Mutating a nanobody against a putative restriction endonuclease

The starting design is a 126-residue nanobody that sits on its target mainly through CDR2 and CDR3, with help from the framework. The target is a putative restriction endonuclease domain-containing protein from Campylobacterota, possibly just one domain of it. All structures and changes in binding here are computed, and none has been checked by experiment.

Target sequence: MQYDNFPYYTIEDYVQWEDRWELIGGVAYAMAPAPYPRHQNVVVNIVYELKKNLDCGTKNCKVFVSPIDWRINSNTVVQPDVAIFCEAGDLQYFTLAPPLIVEVLSRSTALKDVTTKYQLYEAQGVEYYIIIEPNTQIADIFRLVEGRYTLQKKATKEDSYTFEMFQCKAAVDFGLVFED

Starting nanobody: QVQLVESGGGLVQAGGSLRLSCAASGRTSSIVGMGWFRQAQGKEREFVATINFIYNFTYYTNSVKGRFTISRDDATNTVYLQMNSLKPEDTAIYYCAAAEKLSGLLPVEESDYDYWGQGTQVTVSS

Co-folded model of the target and the binder:
């Protein structure tokens, strides 16, 4: 894709928009109006598993679901489907990299999730990036190892995985994530 | 019903480059991904690189990231592996593989692939 001929936007532009958008490297991406039920069910289930099993000791980390802004820099704002944020504050957005992001694939977002966001989250130091394909019921779990994402597991409904983030742990039973 | 033919292997000095090709023929419209595996003498066959045709997503084993590039020519049903900055430890038989069904985003295991080529030898001298 050639970006030289596209409009370039900043956060100052983004905050004036009325519809839901993401802004990545100055390029605006419209958010889908509503995902289909299987996408939503997977999101709800993994949020429940993460929230139920999140153990951060004394650190104040919480599980969030879209819409929530992570403002990375002057030309980049994303809204992950699910994220764990450990940032305290009164702002209506987050600025620090979350240790864990989940994106559940949909027809309208799949290319962005597996190309643009993959590279962005790797560069920003997001420790775990989980990409879930709801139709095949497989979660591809990536962990940042020496600055690069390494596939840790292709989790199916028969798998469990414990995410060991810097200050937190969360166990997820993917049988429960993909439960009908 | 799919045949895979690898080419481009050979002997090269360390630091050199080779380009492997894998041409698919037969009922290729059902293929949704292709990849490369390698087997060094006395070792198990290991994953090298894959390309998911649905999302054009590529993934590489850590030891080749930044040195190898997998690519696809849709017009000829050919997948390439460009291997740069070759090291003696890259010496192996390289196998092309094709998948009719995706196993998640990345088919990185041998069981994810339905068809295999005969292999082509790559030897990197020090």
């Amino acid at each position: 894709m050639q970006y030289d001929n596209f409009p370039y936007y900043t956060i100052e532009d983004y905050v004036q928009w009325e519809d839901r958008w993401e802004l990545i490297g100055g390029v605006a991406y419209a958010m889908a109006p509503a995902p289909y039920p299987r996408h939503q069910n997977v999101v709800v289930n993994i949020v429940y598993e993460l929230k139920k099993n999140l153990d951060c000791g004394t650190k104040n980390c919480k599980v969030f679901v879209s819409p929530i802004d992570w403002r990375i820099n002057s030309n980049t704002v994303v809204q992950p489907d699910v994220a764990i944020f450990c940032e305290a504050g009164d702002l209506q957005y987050f600025t620090l990299a979350p240790p864990l992001i989940v994106e559940v694939l949909s027809r309208s977002t799949a290319l962005k999730d597996v190309t643009t966001k993959y590279q962005l989250y790797e560069a920003q130091g997001v420790e775990y990036y989980i990409i879930i394909e709801p139709n095949t019921q497989i979660a591809d779990i990536f962990r940042l190892v020496e600055g690069r994402y390494t596939l840790q597991k292709k989790a199916t409904k028969e798998d469990s995985y414990t995410f060991e983030m810097f200050q937190c742990k969360a166990a997820v039973d993917f049988g429960l994530v993909f439960e009908d | 019903q799919v045949q895979l033919v690898e080419s481009g292997g050979g002997l090269v000095q360390a630091g050199g480059s080779l380009r492997l090709s894998c041409a698919a023929s037969g009922r290729t419209s059902s293929i949704v991904g292709m990849g490369w595996f390698r087997q060094a003498q006395g070792k198990e066959r290991e994953f090298v690189a894959t390309i998911n045709f649905i999302y054009n997503f590529t993934y590489y084993t850590n030891s080749v990231k930044g040195r190898f590039t997998i690519s696809r020519d849709d017009a000829t049903n050919t997948v390439y592996l460009q291997m740069n900055s070759l090291k003696p430890e890259d010496t192996a038989i390289y196998y092309c593989a094709a998948a009719e069904k995706l196993s998640g985003l990345l088919p990185v295991e041998e069981s994810d692939y339905d068809y295999w080529g005969q292999g082509t030898q790559v030897t990197v001298s020090s």

Numbering runs sequentially along each chain and follows no antibody scheme. In CDR2, Tyr55 and Phe57 lie against target Val114 and its neighbours, while Tyr59 rests on target Phe142 and Leu151. CDR3 covers a strand surface running from target Ile131 to Lys154. Framework residues Asn62 and Lys65 reach target Arg148, Tyr149 and Thr150. Each variant carries one nanobody mutation and is compared with the parent, the best design so far.

Problem 1. Asp112 in CDR3 forms a salt bridge with target Lys154. What does Asp112Tyr do?
Solution. The variant scores below the parent and is dropped. It has no reliable pose. Tyrosine cannot keep the charge pair, and its bulky ring may also fit poorly here.

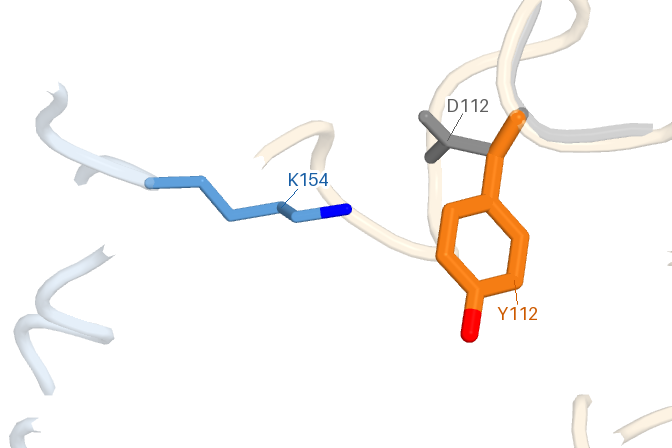
Asp112Tyr laid onto the parent's pose beside target Lys154, with the old side chain gray, the new one orange and target residues blue. Here and below, any dashes link polar atoms that lie close in one sampled model; only those that persist from model to model count as bonds in the text.

Problem 2. Tyr55 in CDR2 packs against target Leu105, Ala110 and Val114. How does Tyr55Arg fare?
Solution. Predicted binding is stronger, and this variant becomes the parent. Arg55 still lies against target Leu105, and adds a hydrogen bond to the backbone of target Ser106 and a salt bridge with target Glu133. Elsewhere, nanobody Phe57 gains contact with target Thr115, and nanobody Asp112 loses its salt bridge. Arginine probably suits the site because its long stem can pack while its charged tip reaches polar partners.

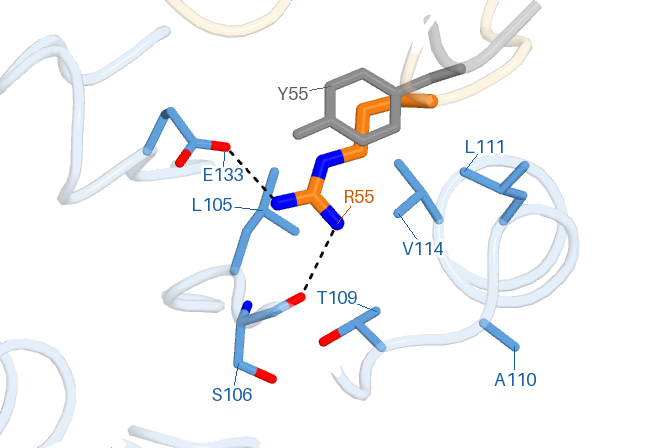
Tyr55Arg among target Leu105, Ser106, Ala110, Val114 and Glu133.

Problem 3. Phe57 in CDR2 rests on the target's helical residues Val114, Thr115 and Tyr118. What follows from Phe57Val?
Solution. The variant is predicted to bind far more weakly, and Phe57 stays. The model cannot place the complex with confidence. Valine is hydrophobic too, but is probably too short to cover the same surface.

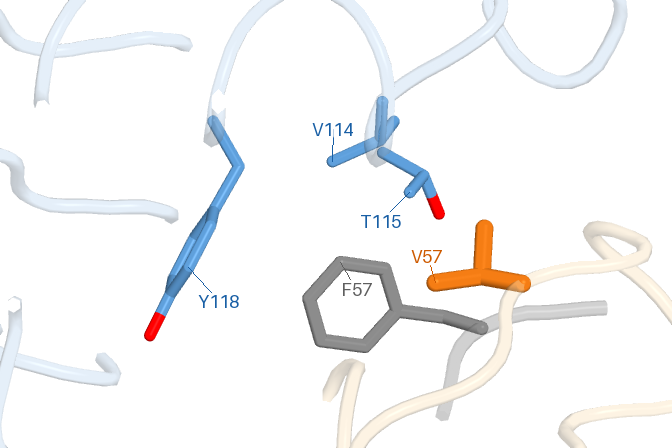
Phe57Val with target Val114, Thr115 and Tyr118.

Problem 4. Gly104 in CDR3 only grazes target Glu133, Thr136, Ile138, Asp140 and Lys154. What is the effect of Gly104Thr?
Solution. Predicted affinity is much lower, so the parent stands. No dependable pose emerges. With so many target residues close by, there may be no room for a side chain, or the loop may need a backbone shape that glycine adopts most easily.

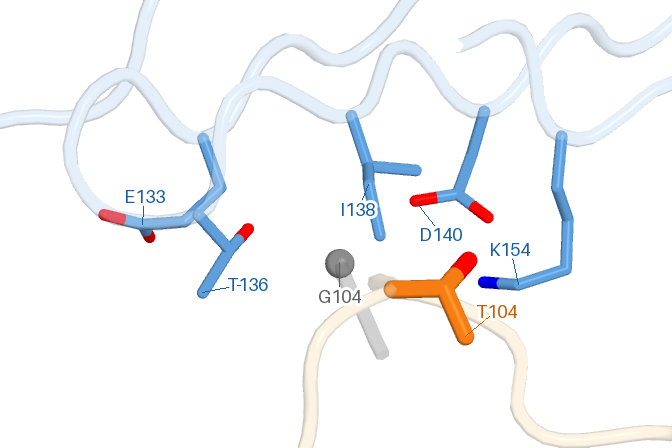
Gly104Thr laid onto the parent's pose, near target Glu133, Thr136, Ile138, Asp140 and Lys154.

Problem 5. The same glycine lightly brushes both acidic and basic target residues. How does Gly104Glu compare?
Solution. This is a far poorer predicted binder and is discarded. Its placement is uncertain. Target Glu133 and Asp140 could repel the new charge, but neutral threonine also does badly, so crowding or backbone strain is the likelier shared cause.

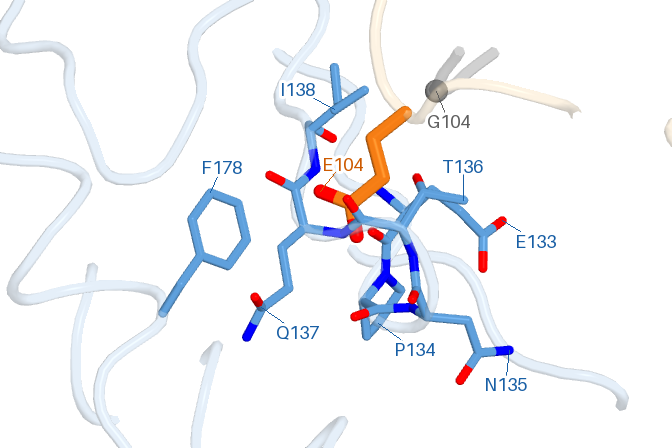
Gly104Glu laid onto the parent's pose, near target Glu133, Thr136 and Ile138.

Problem 6. Arg55 touches target Leu105, bonds to the backbone of target Ser106 and pairs with target Glu133. What happens with Arg55Ser?
Solution. Predicted binding is weaker, and arginine is retained. The variant finds no convincing pose. Serine is short and uncharged, so it presumably offers neither the packing of tyrosine nor the reach of arginine.

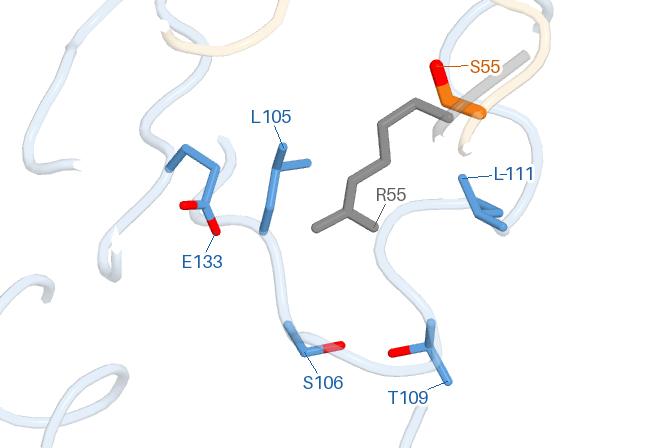
Arg55Ser with target Leu105, Ser106 and Glu133.

Problem 7. The nanobody's own Leu105, in CDR3, packs against target Val114, Ile131 and Asp140, and its backbone hydrogen-bonds to that aspartate. What does Leu105Lys bring?
Solution. It scores far below the parent and is set aside. No trustworthy pose is found. Although lysine could in principle pair with target Asp140, the likely cost is burying a charge against hydrophobic side chains.

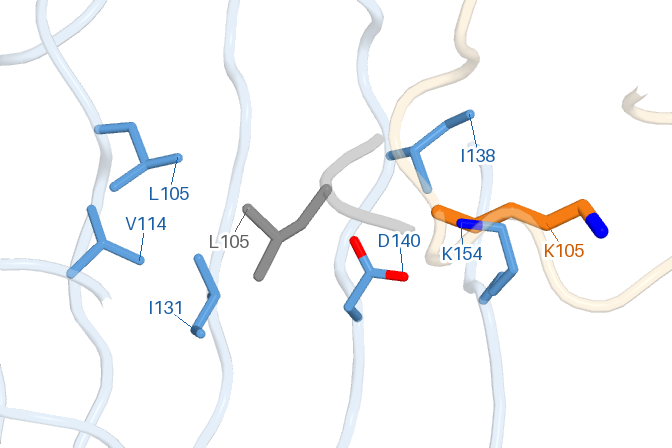
Nanobody Leu105Lys laid onto the parent's pose, near target Val114, Ile131 and Asp140.

Problem 8. Ser103 in CDR3 hydrogen-bonds through its backbone to target Lys154. How does Ser103Gln perform?
Solution. Predicted affinity is about the same, and the parent is kept. Gln103 makes the same backbone bond and adds no contact. That bond does not need a particular side chain, which probably explains why the swap matters so little.

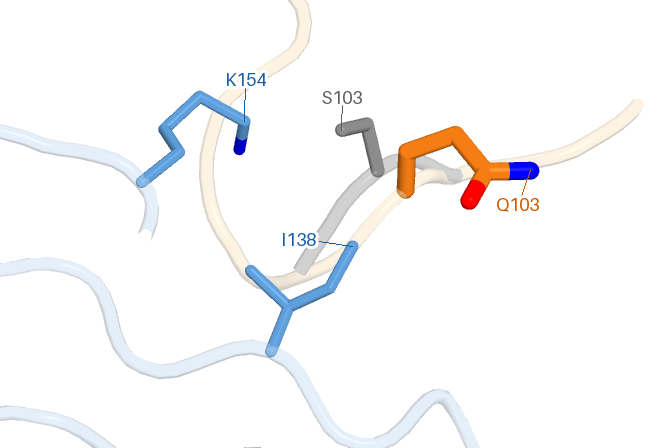
Ser103Gln beside target Ile138 and Lys154.

Problem 9. In the current parent, Asp112 makes only glancing contact with target Lys154. What comes of Asp112Trp?
Solution. The variant is predicted to bind much more weakly and is not kept. Its pose is unresolved, and losing so faint a contact hardly explains the drop. Together with the tyrosine variant, it suggests that a large ring here disturbs CDR3, or that the nearby negative charge still helps.

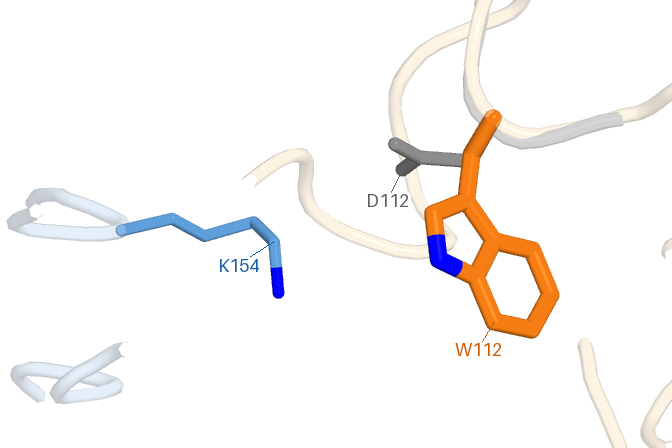
Asp112Trp laid onto the parent's pose, beside target Lys154.

Problem 10. Leu106 in CDR3 sits on target Phe142 and Leu151, with a backbone hydrogen bond to target Lys154. Where does Leu106Phe rank?
Solution. It scores well below the parent, a large loss, so leucine remains. The complex has no reliable geometry. Phenylalanine preserves the hydrophobic character, but its wider, rigid ring probably does not fit the space.

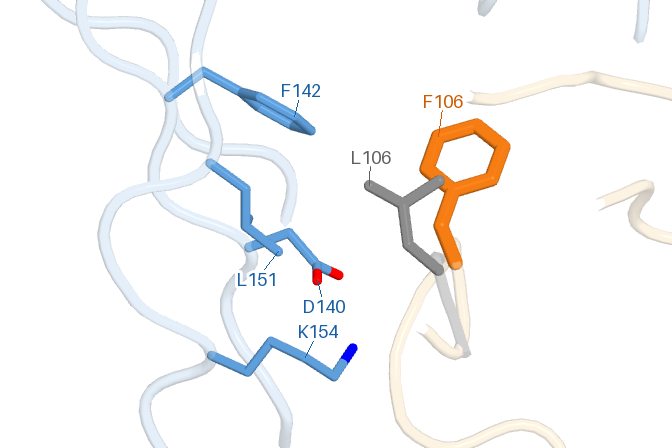
Leu106Phe laid onto the parent's pose, near target Asp140, Phe142, Leu151 and Lys154.

Problem 11. With Leu106 still on target Phe142 and Leu151, what does Leu106Arg do?
Solution. Predicted binding is far weaker, and the parent is unchanged. Again the model settles on no pose. Arginine brings extra length and a charge to a hydrophobic patch near target Lys154. Both replacements are larger than leucine, which points to a snug site.

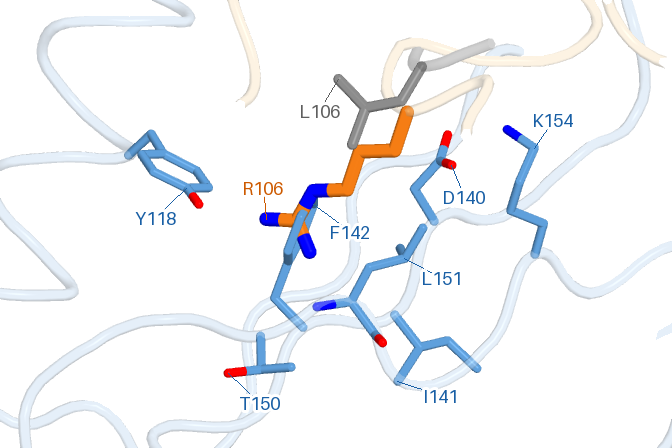
Leu106Arg laid onto the parent's pose, near target Asp140, Phe142, Leu151 and Lys154.

Problem 12. Pro107 in CDR3 has no consistent contact with the target. What is the result of Pro107Phe?
Solution. The variant is a far better predicted binder and becomes the parent. Phe107 makes no consistent target contact either. Nanobody Leu102 now packs against target Glu133, while nanobody Asn62 loses its hydrogen bond to target Thr150. These shifts do not account for so large a gain. Replacing proline may let CDR3 settle into a more suitable shape, or the ring may support the loop from within.

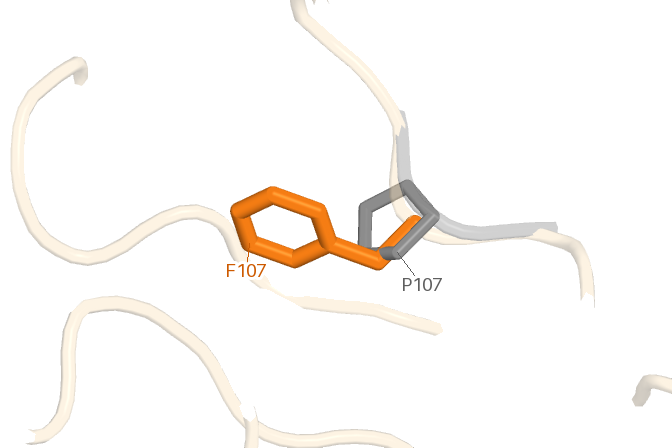
Pro107Phe, with no target residue close enough to be drawn.

Problem 13. Nanobody Leu105 now packs against target Ile131, Asp140 and Phe142, still bonding to Asp140 through its backbone. How does Leu105Ile fare?
Solution. Predicted affinity is higher, and the mutation is carried forward. Ile105 keeps all the same partners. Nanobody Phe57 trades target Thr115 for Phe142, nanobody Leu106 gains target Asp140, and nanobody Asn62 recovers its bond to target Thr150. The backbone of nanobody Gly104 loses a bond to target Thr136. Unlike lysine, isoleucine keeps the site hydrophobic, and its different branching may seat the neighbouring residues better.

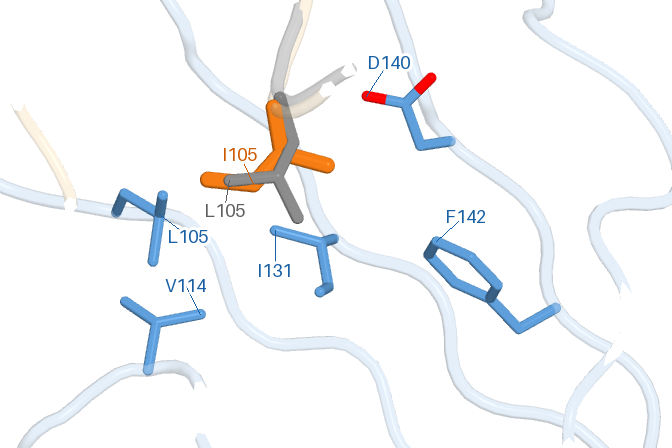
Nanobody Leu105Ile among target Leu105, Val114, Ile131, Asp140 and Phe142.

Problem 14. Phe57 now lies against target Val114, Tyr118 and Phe142. What does Phe57Tyr change?
Solution. The variant is predicted to bind far more weakly and is dropped. It cannot be placed reliably. The only addition is a hydroxyl, which may clash or be buried without a partner. Taken with the valine result, this suggests a site closely matched to phenylalanine.

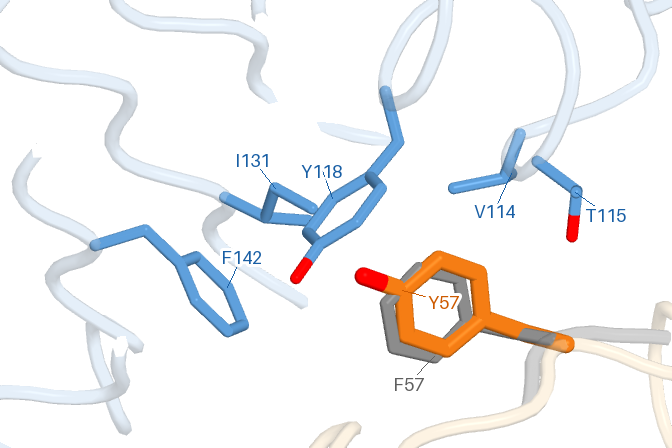
Phe57Tyr laid onto the parent's pose, near target Val114, Tyr118, Ile131 and Phe142.

Problem 15. Ser103 still meets target Lys154 through its backbone. What is the effect of Ser103Phe?
Solution. It scores below the parent, so serine stays. Phe103 keeps the backbone bond and packs against target Ile138 and Lys154, and nanobody Gly104 regains its bond to target Thr136. The added contacts do not explain the decline. This position may accept a polar side chain such as glutamine more readily than a bulky hydrophobic ring.

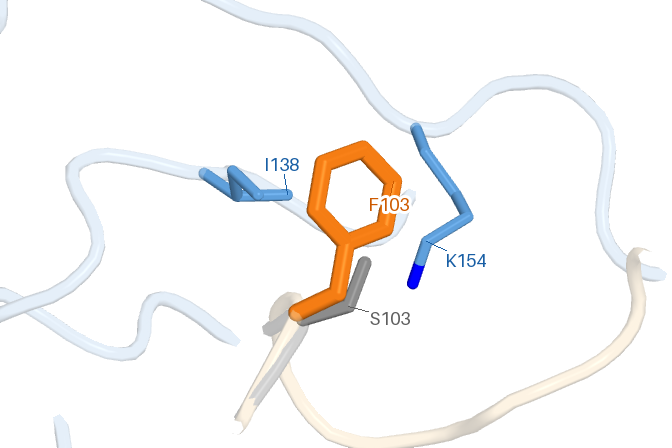
Ser103Phe beside target Ile138 and Lys154.

The best design overall is variant 13, which combines Tyr55Arg, Pro107Phe and Leu105Ile. It is predicted to bind far more tightly than the starting nanobody, and its interface is modelled with confidence.

Final nanobody: QVQLVESGGGLVQAGGSLRLSCAASGRTSSIVGMGWFRQAQGKEREFVATINFIRNFTYYTNSVKGRFTISRDDATNTVYLQMNSLKPEDTAIYYCAAAEKLSGILFVEESDYDYWGQGTQVTVSS

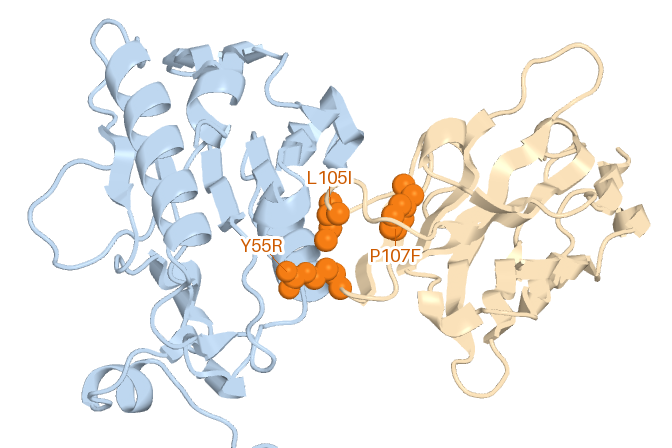
The whole final complex, with the target pale blue, the nanobody pale orange and side chains that differ from the start as orange spheres.

The predictions favor a closely fitted hydrophobic core on this target. In the nanobody, that means phenylalanine at 57 against target Val114, Tyr118 and Phe142, isoleucine at 105 against target Ile131 and Phe142, and leucine at 106 against target Phe142 and Leu151. Nanobody Tyr59 and Val108 also cover target Leu151, though neither is varied here.

Around that core, they favor a long, positive side chain at nanobody position 55 to reach target Glu133 and the Ser106 backbone. The backbone at nanobody positions 103, 105 and 106 bonds to target Lys154 and Asp140. Within CDR3, the preferred residues are glycine at 104, serine or glutamine at 103, and phenylalanine over proline at 107, despite its lack of steady target contact.

The nanobody changes they disfavor are shrinking 55 to serine, shrinking or hydroxylating 57, adding a side chain at 104, putting a positive charge at 105 or 106, and placing aromatic rings at 103, 106 or 112.